Q: What surface does this minibinder cover on its target, a glutathione S-transferase domain protein from Intrasporangiaceae?

Target: MIHHVTAPETWAKAVEDDTFTESTLGRSLEDEGFIHCCEEDQLGFVLTNFYAGVDHDLVLLTIDPALLTAPLVREVGNPETGEQFPHIYGALNPSAVVATELLHPPHTGQGNVGSR

Starting binder: NAGGEETPAQRERRRRHRFEVYFFNQLVDNIARQNAGSRRVRELVREYEALVREFRALSGRAHARRRDADALLAEIEAVVRAIRDVAREIARQ

This is the structural model for those sequences.
Amino acid sequence: MIHHVTAPETWAKAVEDDTFTESTLGRSLEDEGFIHCCEEDQLGFVLTNFYAGVDHDLVLLTIDPALLTAPLVREVGNPETGEQFPHIYGALNPSAVVATELLHPPHTGQGNVGSR
Amino acid sequence: NAGGEETPAQRERRRRHRFEVYFFNQLVDNIARQNAGSRRVRELVREYEALVREFRALSGRAHARRRDADALLAEIEAVVRAIRDVAREIARQ
């Protein structure tokens, strides 16, 4: 499973529209060219380094790659370490999201890791 | 085909530059939120944002020279390093 973190209102609109076209930090897929995702073992890094300063609720999307309608490419996402991240090159079909979890601040990487 | 068709190598280079700036945006935004009281961080973030705006303006042109884009990316990387260095100094206090 791969993961994406977004705002609750953004996810609610995507469900209504039957398509998710946001990337991260309120940036659109059109502008950025892909949706940035992470593997399960990268989620703590993402929350700590990219979302720790966010003072509102977020939604964790759990995505089954086998259900994606757009291409998934694993490529360098951290240029300083060479660590690869999964990127979705196209709209995320909400039917590929198999679970959601509301995340409350502070975002520290302790969320749902290891809880099930 | 003048100004219209992008080679596979040019497409790959443009793609690499985009995801590098994308990663830096998220990192810098988070450091700025965590260090909002630091004038040094605010000044460097402002410099970073100006460089990113210039980089995107350059990258939006189909005929942008690779040298110009690479030079701007190098400046962006240097400012990101400076931001991280200041944040580390603050964390040691």

A: It covers a patch of helices, strands and loops that includes the target's aromatic F34, F45 and F50, its loop from G77 to E80, and its charged R27, E32 and E75. The 93-residue binder lays helix 1 across this patch, while helices 2 and 3 add salt bridges. All structures and changes in binding described here are predictions, not measurements.

Q: With the starting binder as the baseline, is the F19A, L27F variant predicted to gain or lose affinity?

A: Neither; predicted affinity is about the same, so the baseline stays. On helix 1, F19 rests against target F34 and H87, whereas alanine keeps only F34. L27 lies against target F50, but phenylalanine merely grazes N49 and F50. These thinner contacts carry no evident net cost.

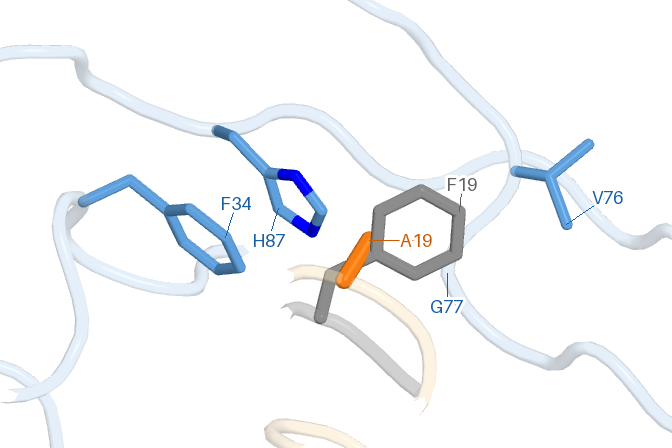
F19A near target F34, V76, G77 and H87, with the old side chain gray, the new one orange and target residues blue. In every panel, a dashed line is a polar contact in that particular model; the description keeps to bonds found in a majority of the models.

Q: What do F23N and N30Y do to predicted affinity?

A: They lower it. In helix 1, F23 nestles against target F45, F50, N78 and P79, while N30 hydrogen-bonds to the target backbone at N49, A52 and G53. The variant cannot be placed reliably, and either substitution could be responsible.

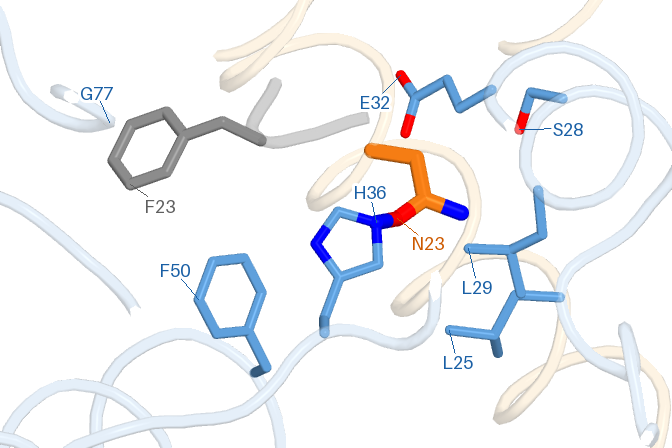
F23N with target residues including E32, H36, F50 and G77.

Q: Are F19S and F24Y expected to raise, lower or preserve binding?

A: They raise predicted binding greatly, and both enter the baseline. Serine trades the ring's contacts with target F34 and H87 for a hydrogen bond to target E75. Further along helix 1, F24 only brushes target E80, whereas tyrosine settles against target P79. Binder Y22 loses contact with target T24. The hydrogen bond and the packing against proline may both help, but this step cannot separate them.

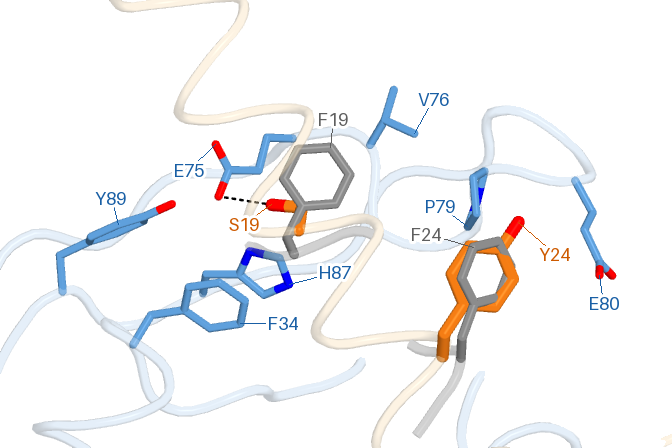
F19S and F24Y among target F34, E75, P79, E80 and H87.

Q: Does the F23I, E49D variant gain or lose modelled affinity?

A: It loses a great deal. F23 now touches target G77 as well as its earlier partners, while binder E49, on helix 2, has no lasting contact. That makes the lost ring the likelier cause, though the variant's position on the target is uncertain.

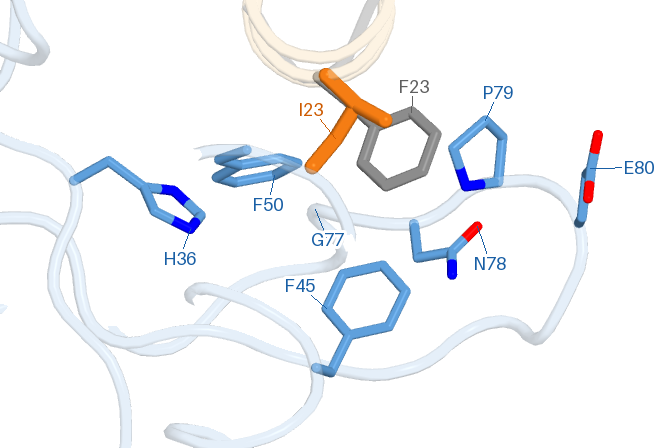
F23I beside target F45, F50, G77, N78 and P79.

Q: Tell me what R18E and N30E do to computed affinity.

A: They lower it sharply. On helix 1, R18 leans on target F34, and N30 bonds to the target backbone. Glutamate cannot donate hydrogen bonds as asparagine does, and added negative charge may suit this rather acidic surface poorly. With no dependable model of the complex, both ideas remain inferences.

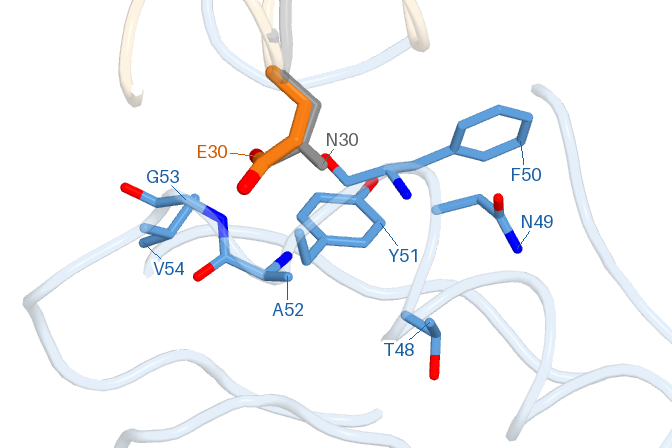
N30E, laid onto the baseline's pose, beside target T48 through V54.

Q: Do R15Y and Q34Y raise, lower or preserve predicted binding?

A: They lower it. Early in helix 1, R15 skims target V73, E75 and Y89, and tyrosine holds none of them. At the other end, Y34 keeps glutamine's contact with target G53 and adds A52. Binder F23 exchanges target G77 for E80, binder N30 loses target Y51, and binder E49 gains a salt bridge to target R27. These mixed changes point to no single cause.

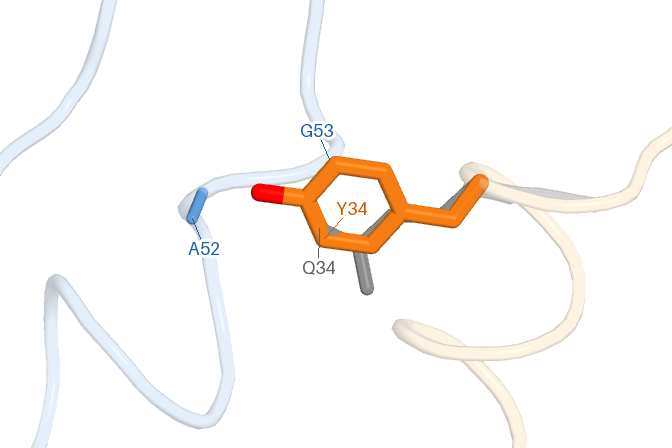
Q34Y next to target A52 and G53.

Q: Is the F23L variant predicted to gain or lose affinity?

A: It is predicted to lose heavily. Leucine still reaches target F45, F50, G77 and N78, but misses P79. Binder N30 also loses its bond to target A52, and new bonds from binder Y22 to target T24 do not compensate. Hydrophobicity alone seems insufficient; the site probably favors a broad, flat ring.

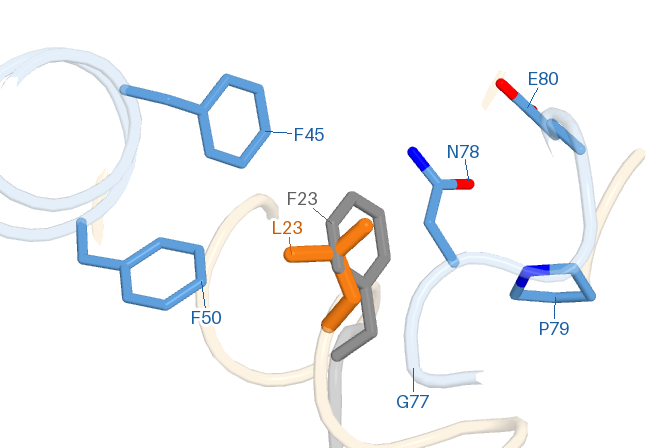
F23L among target F45, F50, G77, N78 and P79.

Q: What does F23Q do to modelled affinity?

A: It lowers it greatly. Of the ring's target partners, glutamine retains only G77, and binder N30 again loses its bond to target A52. A flexible polar side chain is presumably a poor match for the target's F45 and F50.

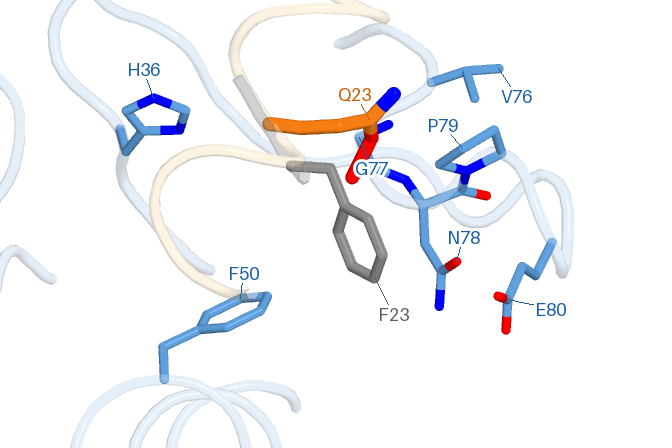
F23Q near target H36, F50, G77 and P79.

Q: Indicate whether R56K raises, lowers or preserves predicted binding.

A: It roughly preserves it, and the baseline keeps arginine. From helix 2, either side chain forms a salt bridge with target E32 while sitting near the positive target R27. Keeping the charge appears to keep that balance.

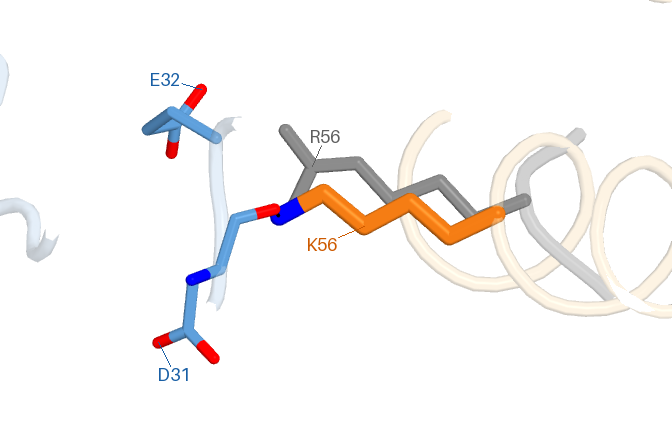
R56K beside target D31 and E32.

Q: Does the Y24K variant gain or lose computed affinity?

A: It loses affinity in the prediction. Tyrosine rests on target P79, which lysine scarcely reaches. Binder Y22 and F23 pick up target T24 and F85 respectively, without making up the difference. A flexible, charged side chain probably covers the proline less well.

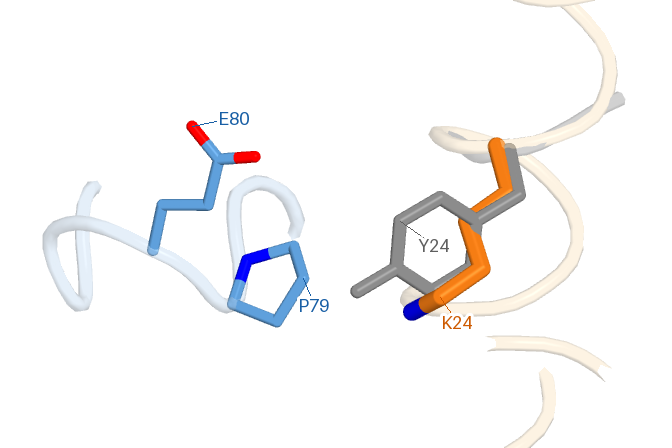
Y24K next to target P79 and E80.

Q: What is F23D expected to do to affinity?

A: A large drop is expected. The ring's contacts give way to no trustworthy bound arrangement. Aspartate is short and charged, and burying it beside target F45 and F50 would likely be costly.

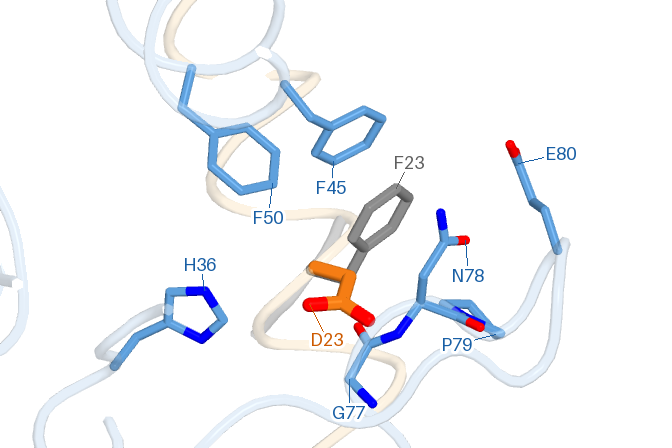
F23D, laid onto the baseline's pose, near target F45, F50, N78 and P79.

Q: Does R16W raise, lower or preserve modelled binding?

A: It preserves it, more or less, and is not carried forward. R16, on helix 1, only grazes target V76, and tryptophan finds no stable partner. Extra hydrophobic bulk seems to offer little at this fringe position.

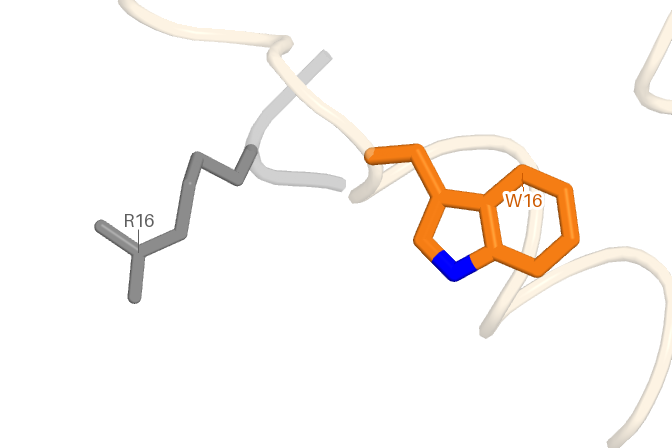
R16W, with the old binder laid onto the new pose and no target residue close enough to draw.

Q: Tell me whether the N25W, Q26V variant gains or loses predicted affinity.

A: It loses by a wide margin. On helix 1, N25 hydrogen-bonds to target E32 and touches R27, while Q26 bonds to target T24 and touches F50. The variant has no well-defined placement. Losing these amides plausibly breaks a polar network, but their separate shares are unknown.

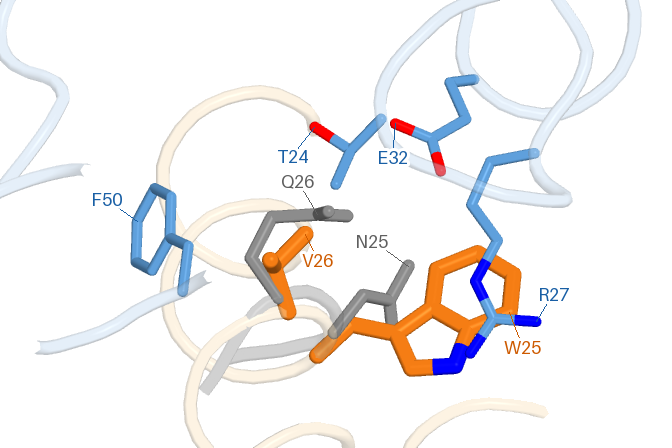
N25W and Q26V with target T24, R27, E32 and F50.

Q: What does Y22G do to computed affinity?

A: It raises it greatly, and glycine joins the baseline. On helix 1, Y22 lies against target E32, F34 and H36, which glycine hardly reaches. However, binder Q26 now meets target H36 and hydrogen-bonds to it, and binder S19 fits against target E75. Removing the ring may let neighboring side chains seat better, outweighing glycine's usual cost in a helix.

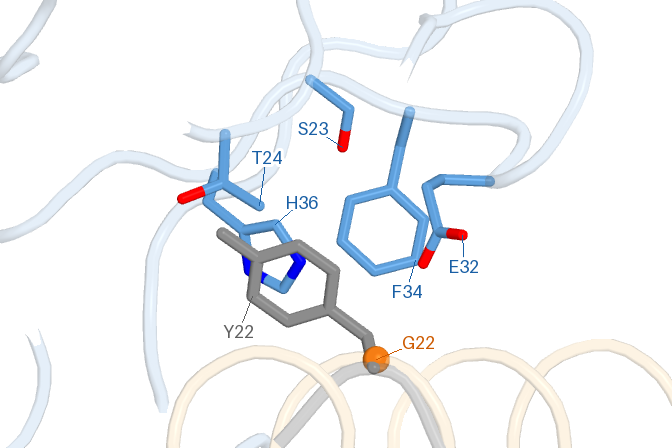
Y22G among target S23, T24, E32, F34 and H36.

Q: Is Y48H predicted to raise, lower or preserve binding?

A: Predicted binding is about the same, so tyrosine stays. Neither side chain at this helix 2 position keeps hold of the target, which probably explains the indifference.

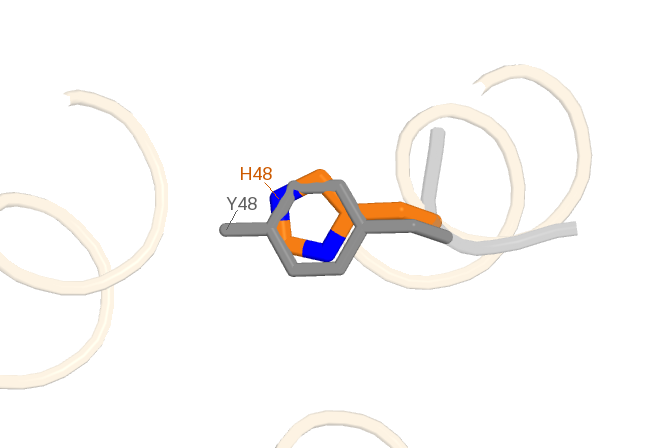
Y48H, with no target residue near enough to draw.

Q: Does the R66P variant gain or lose modelled affinity?

A: Neither; it is essentially level, and the baseline stands. Arginine and proline both lack a persistent target contact at this helix 3 position. Proline can disrupt a helix, but no penalty shows in predicted binding.

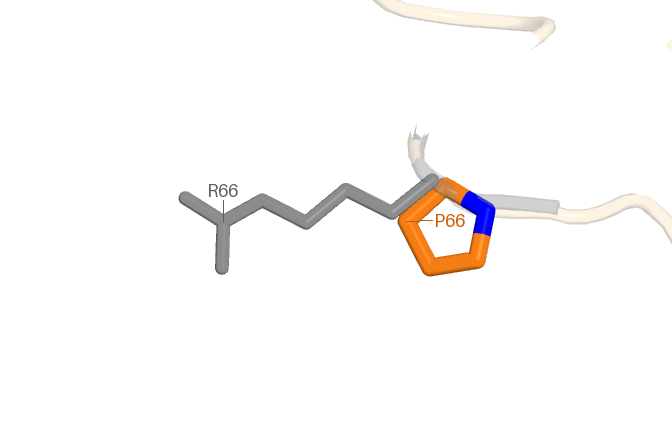
R66P, with no target residue within drawing distance.

Q: What does F23N, on its own, do to predicted affinity?

A: It lowers it steeply. Asparagine hydrogen-bonds to the backbone of target V76 and still touches G77, but gives up target F45, F50, N78 and P79. The polar bond apparently cannot repay the lost aromatic packing.

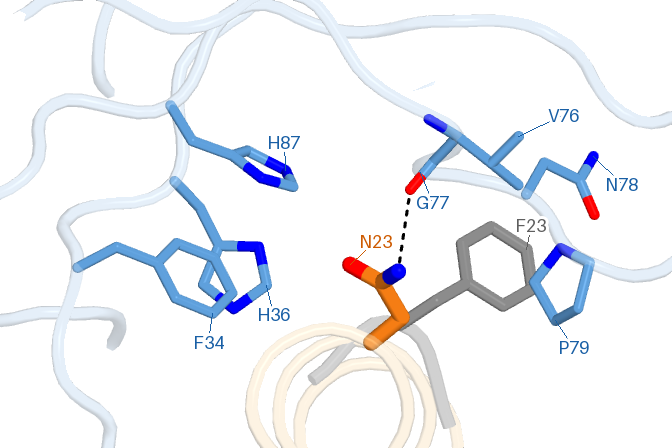
F23N near target V76, G77, N78 and P79.

Q: Does Y24I raise, lower or preserve computed binding?

A: It approximately preserves it, and the baseline retains tyrosine. Isoleucine also sits against target P79, while binder F23 adds target F85. Taken with the lysine result, this suggests that covering the proline matters more than having a ring or a hydroxyl.

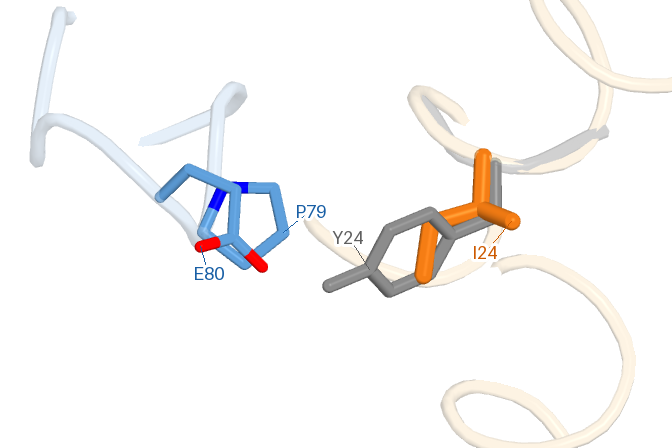
Y24I beside target P79 and E80.

Q: Is the E20D, Q26F variant expected to gain or lose affinity?

A: It is expected to lose affinity. On helix 1, aspartate keeps E20's contact with target P79. Phenylalanine keeps Q26's packing and adds target Y51, but cannot make its hydrogen bonds to target T24 and H36. Among other shifts, binder F23 slips off target F45. The missing bonds are a plausible cause, though this step does not isolate Q26F.

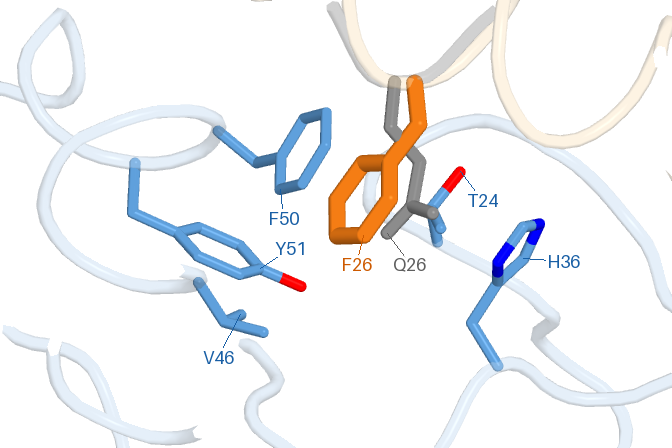
Q26F among target T24, H36, V46, F50 and Y51.

Q: Which design ranks highest overall?

A: The one carrying F19S, Y22G and F24Y. It is predicted to bind far better than the starting binder, and its interface is modelled with confidence.

Its sequence: NAGGEETPAQRERRRRHRSEVGFYNQLVDNIARQNAGSRRVRELVREYEALVREFRALSGRAHARRRDADALLAEIEAVVRAIRDVAREIARQ

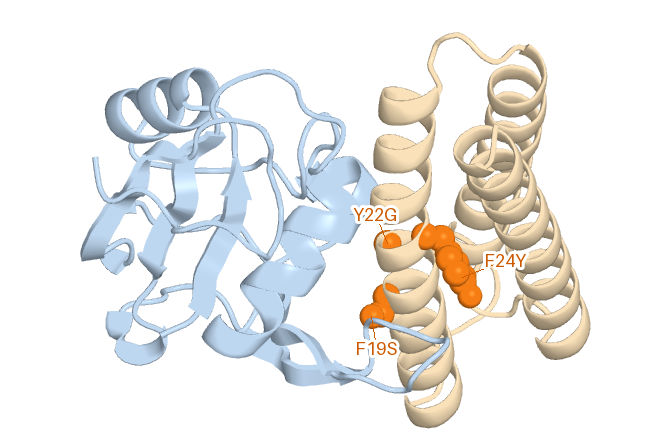
The whole final complex, with the target pale blue, the binder pale orange and side chains that differ from the start as orange spheres.

Q: So what does this target want from a binder?

A: The predictions favor a helix anchored by phenylalanine at binder position 23, between target F45 and F50 and the target loop from G77 to P79. Leucine, glutamine, aspartate and asparagine each fare far worse there.

Around that anchor, they favor amides that hydrogen-bond: binder N25 to target E32, binder Q26 to target T24 and H36, and binder N30 to the target backbone at N49, A52 and G53. The evidence for these comes from paired substitutions. Binder position 24 suits a side chain that covers target P79, such as tyrosine or isoleucine, and position 22 does much better with glycine than with tyrosine. Binder S19 ends up against target E75, bonded to the backbone of target V76, although its own contribution is never isolated.

At the rim, the modelled salt bridges join binder D29 and E49 to target R27, binder R84 to target E80, and binder R56 to target E32, where lysine serves about as well. The predictions argue against shrinking the anchor or making it polar, replacing the surrounding amides, or putting lysine at binder position 24. The substitutions at binder positions 16, 48 and 66, which have little or no target contact, offer no predicted gain.